The target is an alpha/beta hydrolase family esterase from Roseobacteraceae: MVAPSGLPWADGKPADWSVRDGWNTYPRNDREFLRAVLADAAERAGVDPDGLLLSGFSRGGSMVWDVACQAPEFAAGYAAVSGGFWLPMTRSCKGPVRLLHIHGFADAVVPLEGRAIPGASVVQADIWEGLQLWRRENGCPSNAAEHEAAGSFWRKRWDCEAGGLELILHKGGHGLPKGWSTMALDWFERPEN

The starting design is an 88-residue minibinder: RRRRLVRILLNLIPGLLVLTLRVRRRGRSITVPVVVPIPADAVISPDDITVRVDDDGDVTVRVRVNGRVVVEVTVDDDDRYTVDVDDD

Predicted complex (target, then binder):
């Protein structure tokens, strides 16, 4: 399983994960790391990170969503792979972002519909609900402006009032599809509509 | 004079500096992957990454951890590159 190494949380730390924001669903070391990222971003408010695309896979993808949500000025764009919010899911974020989301249609570890992690107090939130939150934060219409199937990928892109949102689904399960970093950089280099 | 666009994909992994550097001008590009161990509690922010493009079109990217440069990537105007990792 590629879920966070903190899956055996039931042993001693379920209370750490019972709070209402998503910050307490990470293992302690990951929470400290994530807090350091957010604290550094706050200190550097006004710095333009125009060449930086922040990415992550699985638990790292969930961290990308959380950083994008709580510190949207940290990077110029965000690319999450096979990860999203934990429950309880935030109801709002601190600003619009450019976000690419890549996910396996057959992902059974972080399914698109969400799931409770067996033997743990954490619940992985529904990815479609997370994408709905991002559409609201970016001012995107419900319907995507473009969608297409190309090879083993299905792409969907919204025309948002601010930031950007694109979804790439692949046929596989929980993993990084071949060429994912090139796809993310190519997306990042495209002008926003 | 040649204009170069530099993009950095930084992957969030505690204990590792993982980035992919893209250097592009007009229809051609090079992509340089970098993986360097770093302290598990280290945080990389935009200010820890410096990018310089000189008049010859050479690109230098340096990444600092705790004030010390841990990697330097150079890309010349023929898109040849070097990655110099400080592993001392």
């Amino acid at each position: 399983m590629v879920a966070p190494s903190g899956l055996p949380w039931a042993d001693g730390k379920p209370a750490d994960w019972s709070v209402r924001d998503g910050w307490n669903t990470y293992p302690r070391n990951d929470r400290e790391f994530l807090r350091a990222v957010l604290a550094d971003a706050a200190e550097r408010a006004g710095v333009d990170p125009d060449g930086l695309l922040l990415s992550g896979f699985s638990r790292g993808g969930s961290m990308v969503w959380d950083v994008a949500c709580q510190a949207p000025e940290f990077a110029a764009g965000y690319a999450a792979v096979s990860g999203g919010f934990w429950l309880p899911m935030t109801r709002s974020c601190k600003g619009p972002v450019r976000l690419l989301h890549i996910h396996g249609f057959a992902d059974a570890v972080v399914p698109l519909e969400g799931r409770a992690i067996p033997g743990a107090s954490v619940v992985q939130a529904d990815i479609w609900e997370g994408l709905q939150l991002w559409r609201r934060e970016n001012g995107c219409p419900s319907n995507a402006a473009e969608h297409e199937a190309a090879g083993s990928f299905w792409r969907k892109r919204w025309d948002c009032e601010a930031g950007g949102l694109e979804l790439i689904l692949h046929k596989g399960g929980h993993g990084l599809p071949k060429g994912w970093s090139t796809m993310a950089l190519d997306w990042f280099e495209r002008p926003e509509n | 004079r040649r204009r170069r666009l530099v993009r950095i994909l930084l992957n969030l992994i505690p204990g590792l500096l993982v980035l992919t550097l893209r250097v592009r001008r007009r229809g051609r590009s090079i992509t340089v992957p970098v993986v360097v161990p770093i302290p598990a509690d280290a945080v990389i922010s935009p200010d820890d990454i410096t990018v310089r493009v000189d008049d010859d079109g050479d690109v230098t990217v340096r990444v600092r951890v705790n004030g010390r440069v841990v990697v330097e990537v150079t890309v010349d105007d023929d898109d040849r590159y070097t990655v110099d990792v400080d592993d001392d």

The site centres on a target strand, L52 to F57. The binder's first strand pairs with it through the backbones of I8, L10 and L12, while binder L9 reaches toward a target helix carrying W180 and L185. From the binder's second strand, R22 and R24 form salt bridges to that helix's acidic patch, D186 and E189. All structures here, and every verdict on binding, come from computation rather than experiment.

## Step 1: L10G/R22H/D47H/I49L

This set is predicted to diminish binding sharply relative to the start. No reliable pose emerges, so only the old contacts offer clues. Glycine cannot reproduce L10's packing against target L52 and L54, and the histidines replace side chains that formed salt bridges. Any of these losses could contribute.

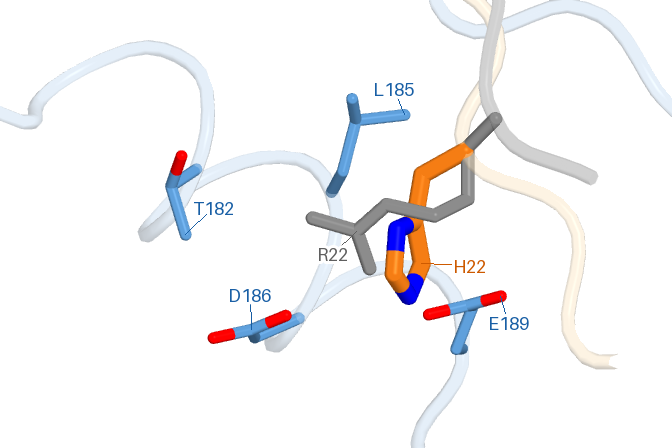
R22H near target L185, D186 and E189, with the old side chain gray, the new one orange and target residues blue. In every panel, a dashed line is a polar contact in that particular model; only those that persist from model to model count as bonds in the text.

## Step 2: P14D/S45R

The pair is expected to hurt badly, and the binder can no longer be placed with confidence. Aspartate puts a charge where P14 rested on target F33, while arginine may disrupt S45's hydrogen bonds to target D40 and R44.

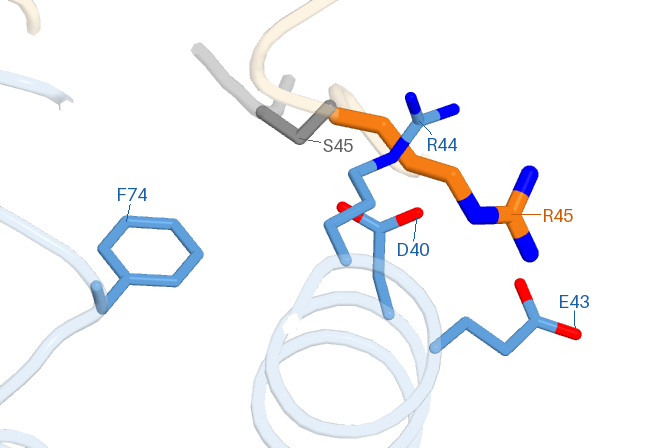
S45R beside target D40, R44 and F74.

## Step 3: N11D/R22G/A40S/S45A

This variant is predicted to bind far worse, so the start remains the working design. Binder N11 and A40 only grazed the target, making the removal of R22's salt bridges and S45's hydroxyl the more obvious suspects, though there is no dependable pose to check.

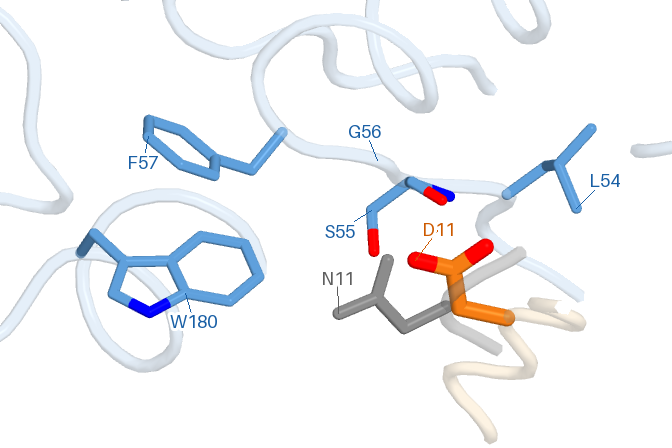
N11D near target S55, F57 and W180.

## Step 4: N11G/P46R

The modelled interaction gets stronger, and both mutations are kept. Binder R46 preserves proline's contact with target F74 and hydrogen-bonds to its backbone, which proline's side chain cannot do. The binder also shifts, giving up some packing while L12 gains a backbone hydrogen bond to target F57 and I13 settles against target F57 and W180. Glycine's flexibility may allow this longer strand pairing, but neither mutation is tested alone.

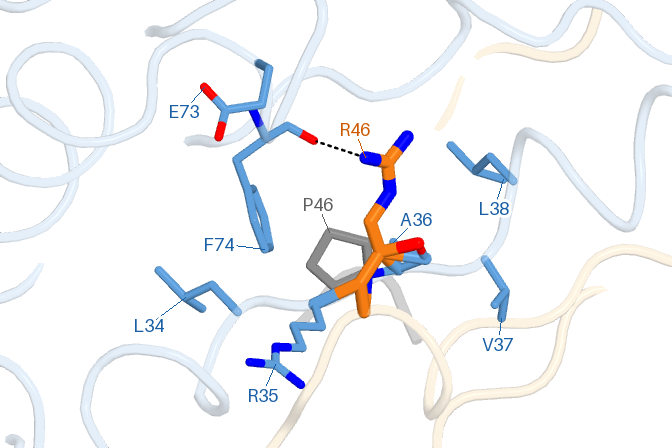
P46R with target V37, E73 and F74.

## Step 5: L12F

L12F is predicted to boost binding and joins the working design. Phenylalanine keeps leucine's backbone pairing and its target neighbours W17, L54 and M63, while binder I13 moves off target W180. The larger ring may fill this hydrophobic spot more completely, although no new contact explains the gain.

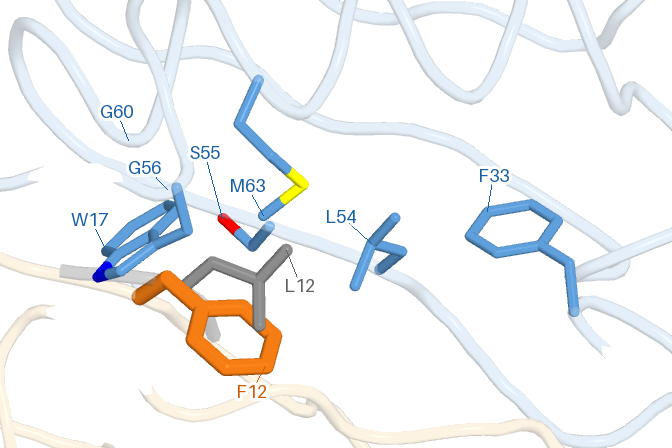
L12F among target W17, L54 and M63.

## Step 6: I13Y/R46N

Together these are predicted to be strongly deleterious, leaving no trustworthy pose. Asparagine is probably too short to reach target F74 as arginine does, and tyrosine may fit poorly where I13 lay against target F57 and L176.

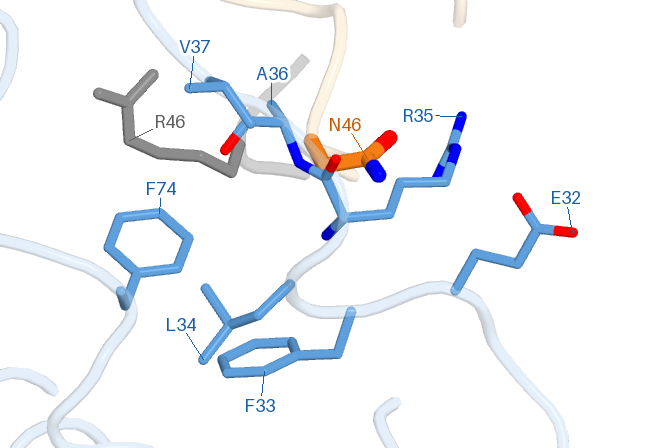
R46N near target V37 and F74.

## Step 7: R4M/L10E

The modelled interaction becomes much weaker, with no credible placement of the binder. Binder R4 was peripheral, whereas L10 pairs with target L53 and S55. Glutamate could make the same backbone bonds, so a plausible problem is its charge beside the target's leucine-rich strand.

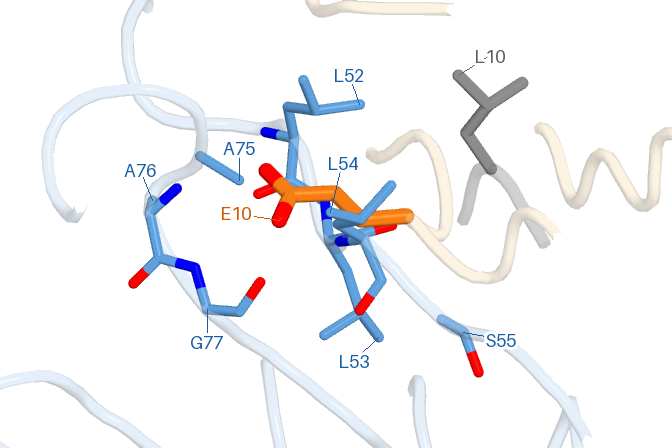
L10E alongside target L52, L53, L54 and S55.

## Step 8: R2H/D47R

These mutations are expected to help, and both carry forward. The contacts do not say why: neither loop position touches the target consistently before or after, and the shifted pose even loses the hydrogen bond from binder R46 to target F74.

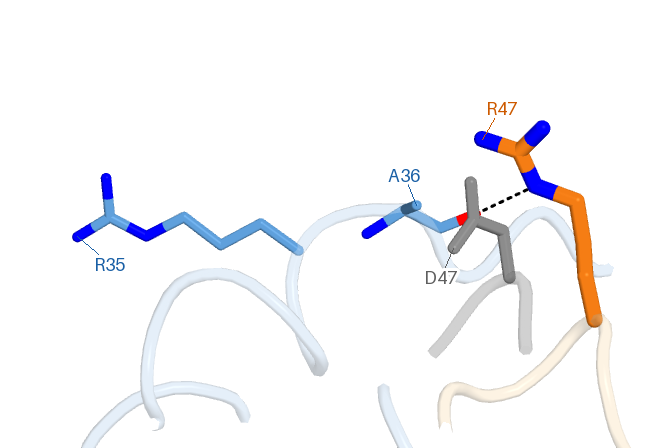
D47R with target R35 and A36.

## Step 9: L9W/A42H

A large drop in binding is predicted, and the pose becomes uncertain. Binder A42 only brushed the target, but L9 was nestled among target L53, S55, W180, S181 and L185. Tryptophan is probably too bulky for that space between strand and helix.

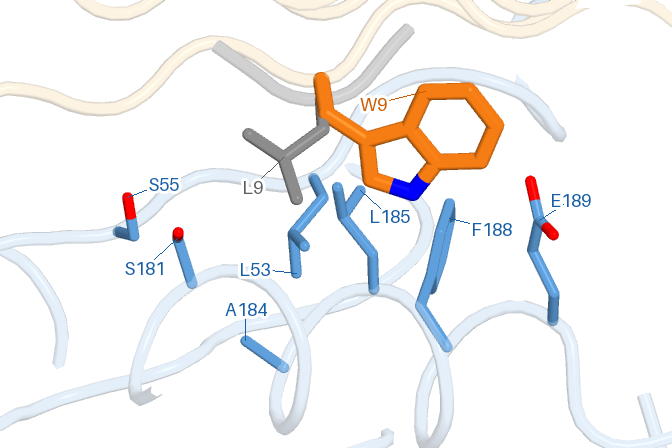
L9W among target L53, S55, S181 and L185.

## Step 10: F12N/P14M/G15T/D41S

This combination is predicted to bind much worse and gives no convincing complex. Small, polar asparagine is a poor substitute for F12 against target L54 and M63. Replacing binder P14 and G15 could also reshape the loop beside target W17.

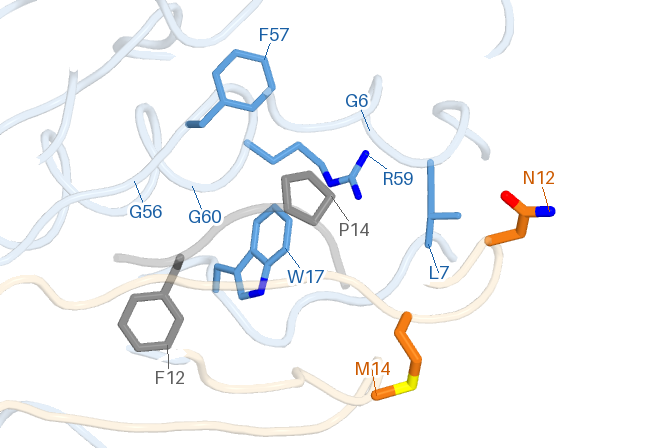
F12N and P14M near target W17, F57 and G60.

## Step 11: R22H/A42G

R22H/A42G is expected to hurt severely, with no reliable pose. Binder A42 made only glancing contact, so suspicion falls on R22, which lay across target L185 and bridged to D186 and E189. Histidine, shorter and mostly uncharged, is unlikely to do the same, though glycine might also loosen its own loop.

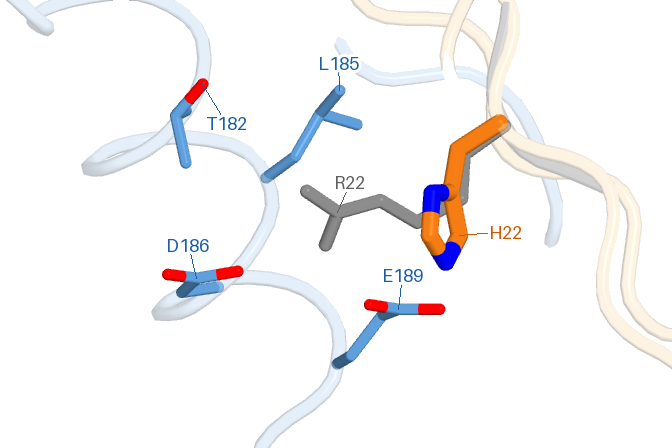
R22H facing target L185, D186 and E189.

## Step 12: L16H/P33E/S45R/V51A

The set is predicted to be beneficial and becomes part of the working design. Binder E33 hydrogen-bonds to target S181, where proline had no lasting contact, and binder R46 regains its bond to target F74. Binder H16 and R45 have no stable partners, and A51 retains little of valine's contact with target V47. The hydrogen bonds may explain the gain. That S45R is tolerated here also points toward P14D as the trouble in step 2, although the background has changed.

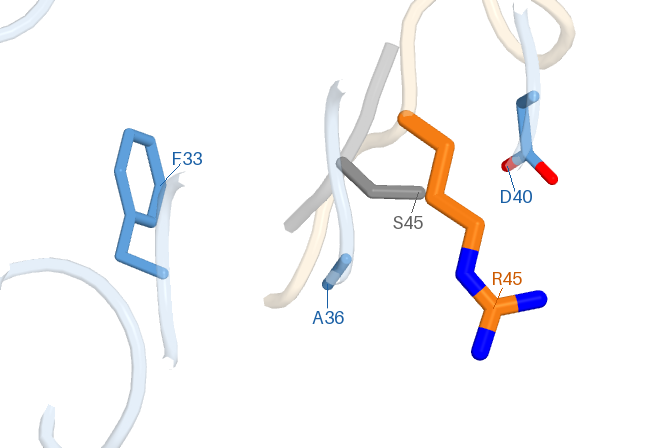
S45R with target F33, A36 and D40.

## Step 13: R7D/I13F

This pair is predicted to diminish binding. Binder F13 keeps isoleucine's partners and adds target W180, but D7 loses arginine's packing against target G51 and E189 and puts a negative charge near that glutamate. Repulsion plausibly outweighs the added packing.

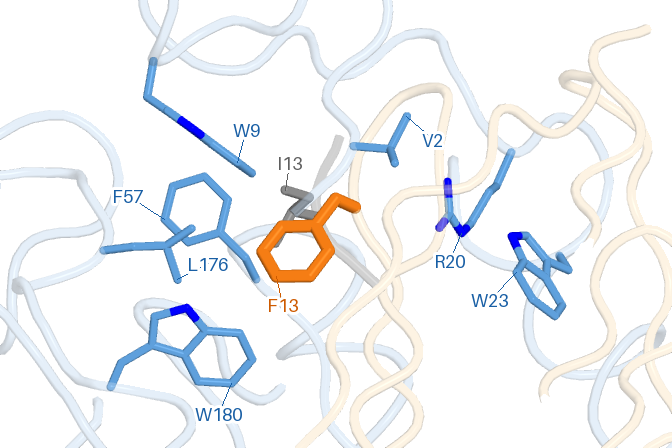
I13F among target F57, L176 and W180.

## Step 14: A42W/R45L

With these, the modelled interaction gets weaker. Binder W42 merely skims target W17, as alanine did target G22, and position 45 still has no regular partner. The contacts leave the loss unexplained, though exposed hydrophobic side chains may carry a cost.

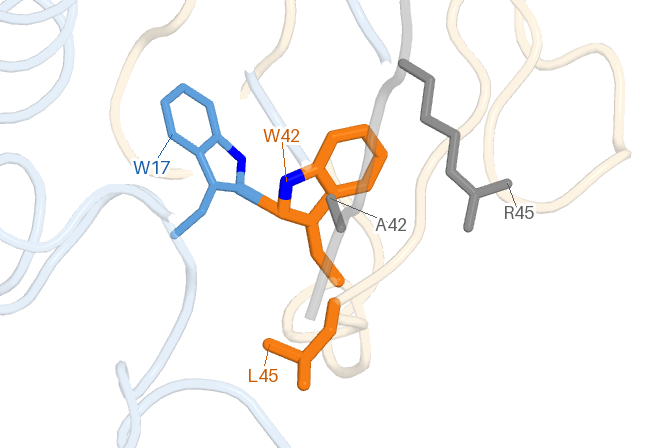
A42W and R45L with target W17.

## Step 15: R7S

R7S is predicted to be roughly neutral, so the working design keeps arginine. Serine loses contact with target G51 but still touches F188 and E189, adding a hydrogen bond to the latter. A positive charge therefore seems unnecessary here.

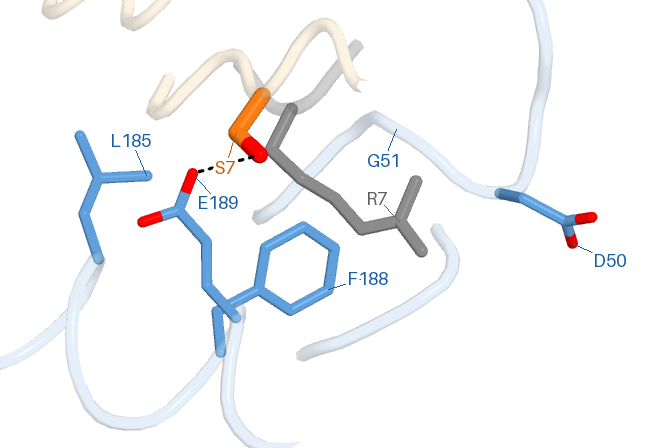
R7S beside target G51, F188 and E189.

## The final design and what the target favors

The best design comes from step 12. It carries R2H/N11G/L12F/L16H/P33E/S45R/P46R/D47R/V51A and is predicted to bind far better than the start, with a confidently modelled interface.

Its sequence is: RHRRLVRILLGFIPGHLVLTLRVRRRGRSITVEVVVPIPADAVIRRRDITARVDDDGDVTVRVRVNGRVVVEVTVDDDDRYTVDVDDD

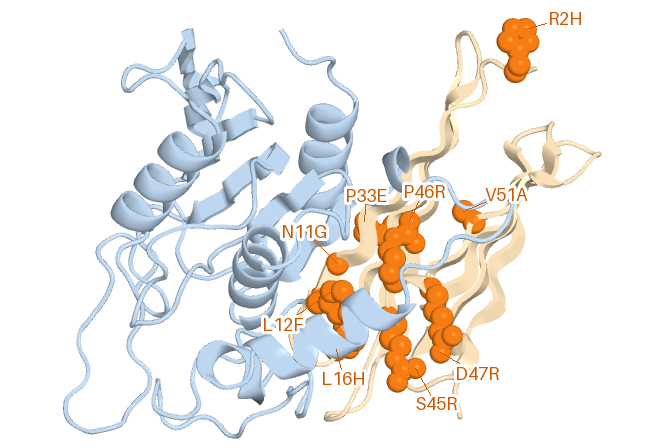
The final complex, with the target pale blue, the binder pale orange and side chains that differ from the start as orange spheres.

The predictions favor a hydrophobic binder strand that pairs with target G51 to F57 through positions 8, 10 and 12. Along it, leucine suits position 9, isoleucine suits 13, and phenylalanine at 12 is the only improvement traced to a single mutation. Around this core, they favor arginine at 22, with R24 alongside, facing the target's acidic helix, and arginine at 46 reaching target F74. Binder E33 may add support at target S181, and position 7 accepts arginine or serine.

The warnings are less certain because they come from combined mutations. The predictions argue against acidic residues at binder positions 7, 10 and 14, glycine at 10, extra bulk at 9, a small polar residue at 12, and shortening R22 or R46.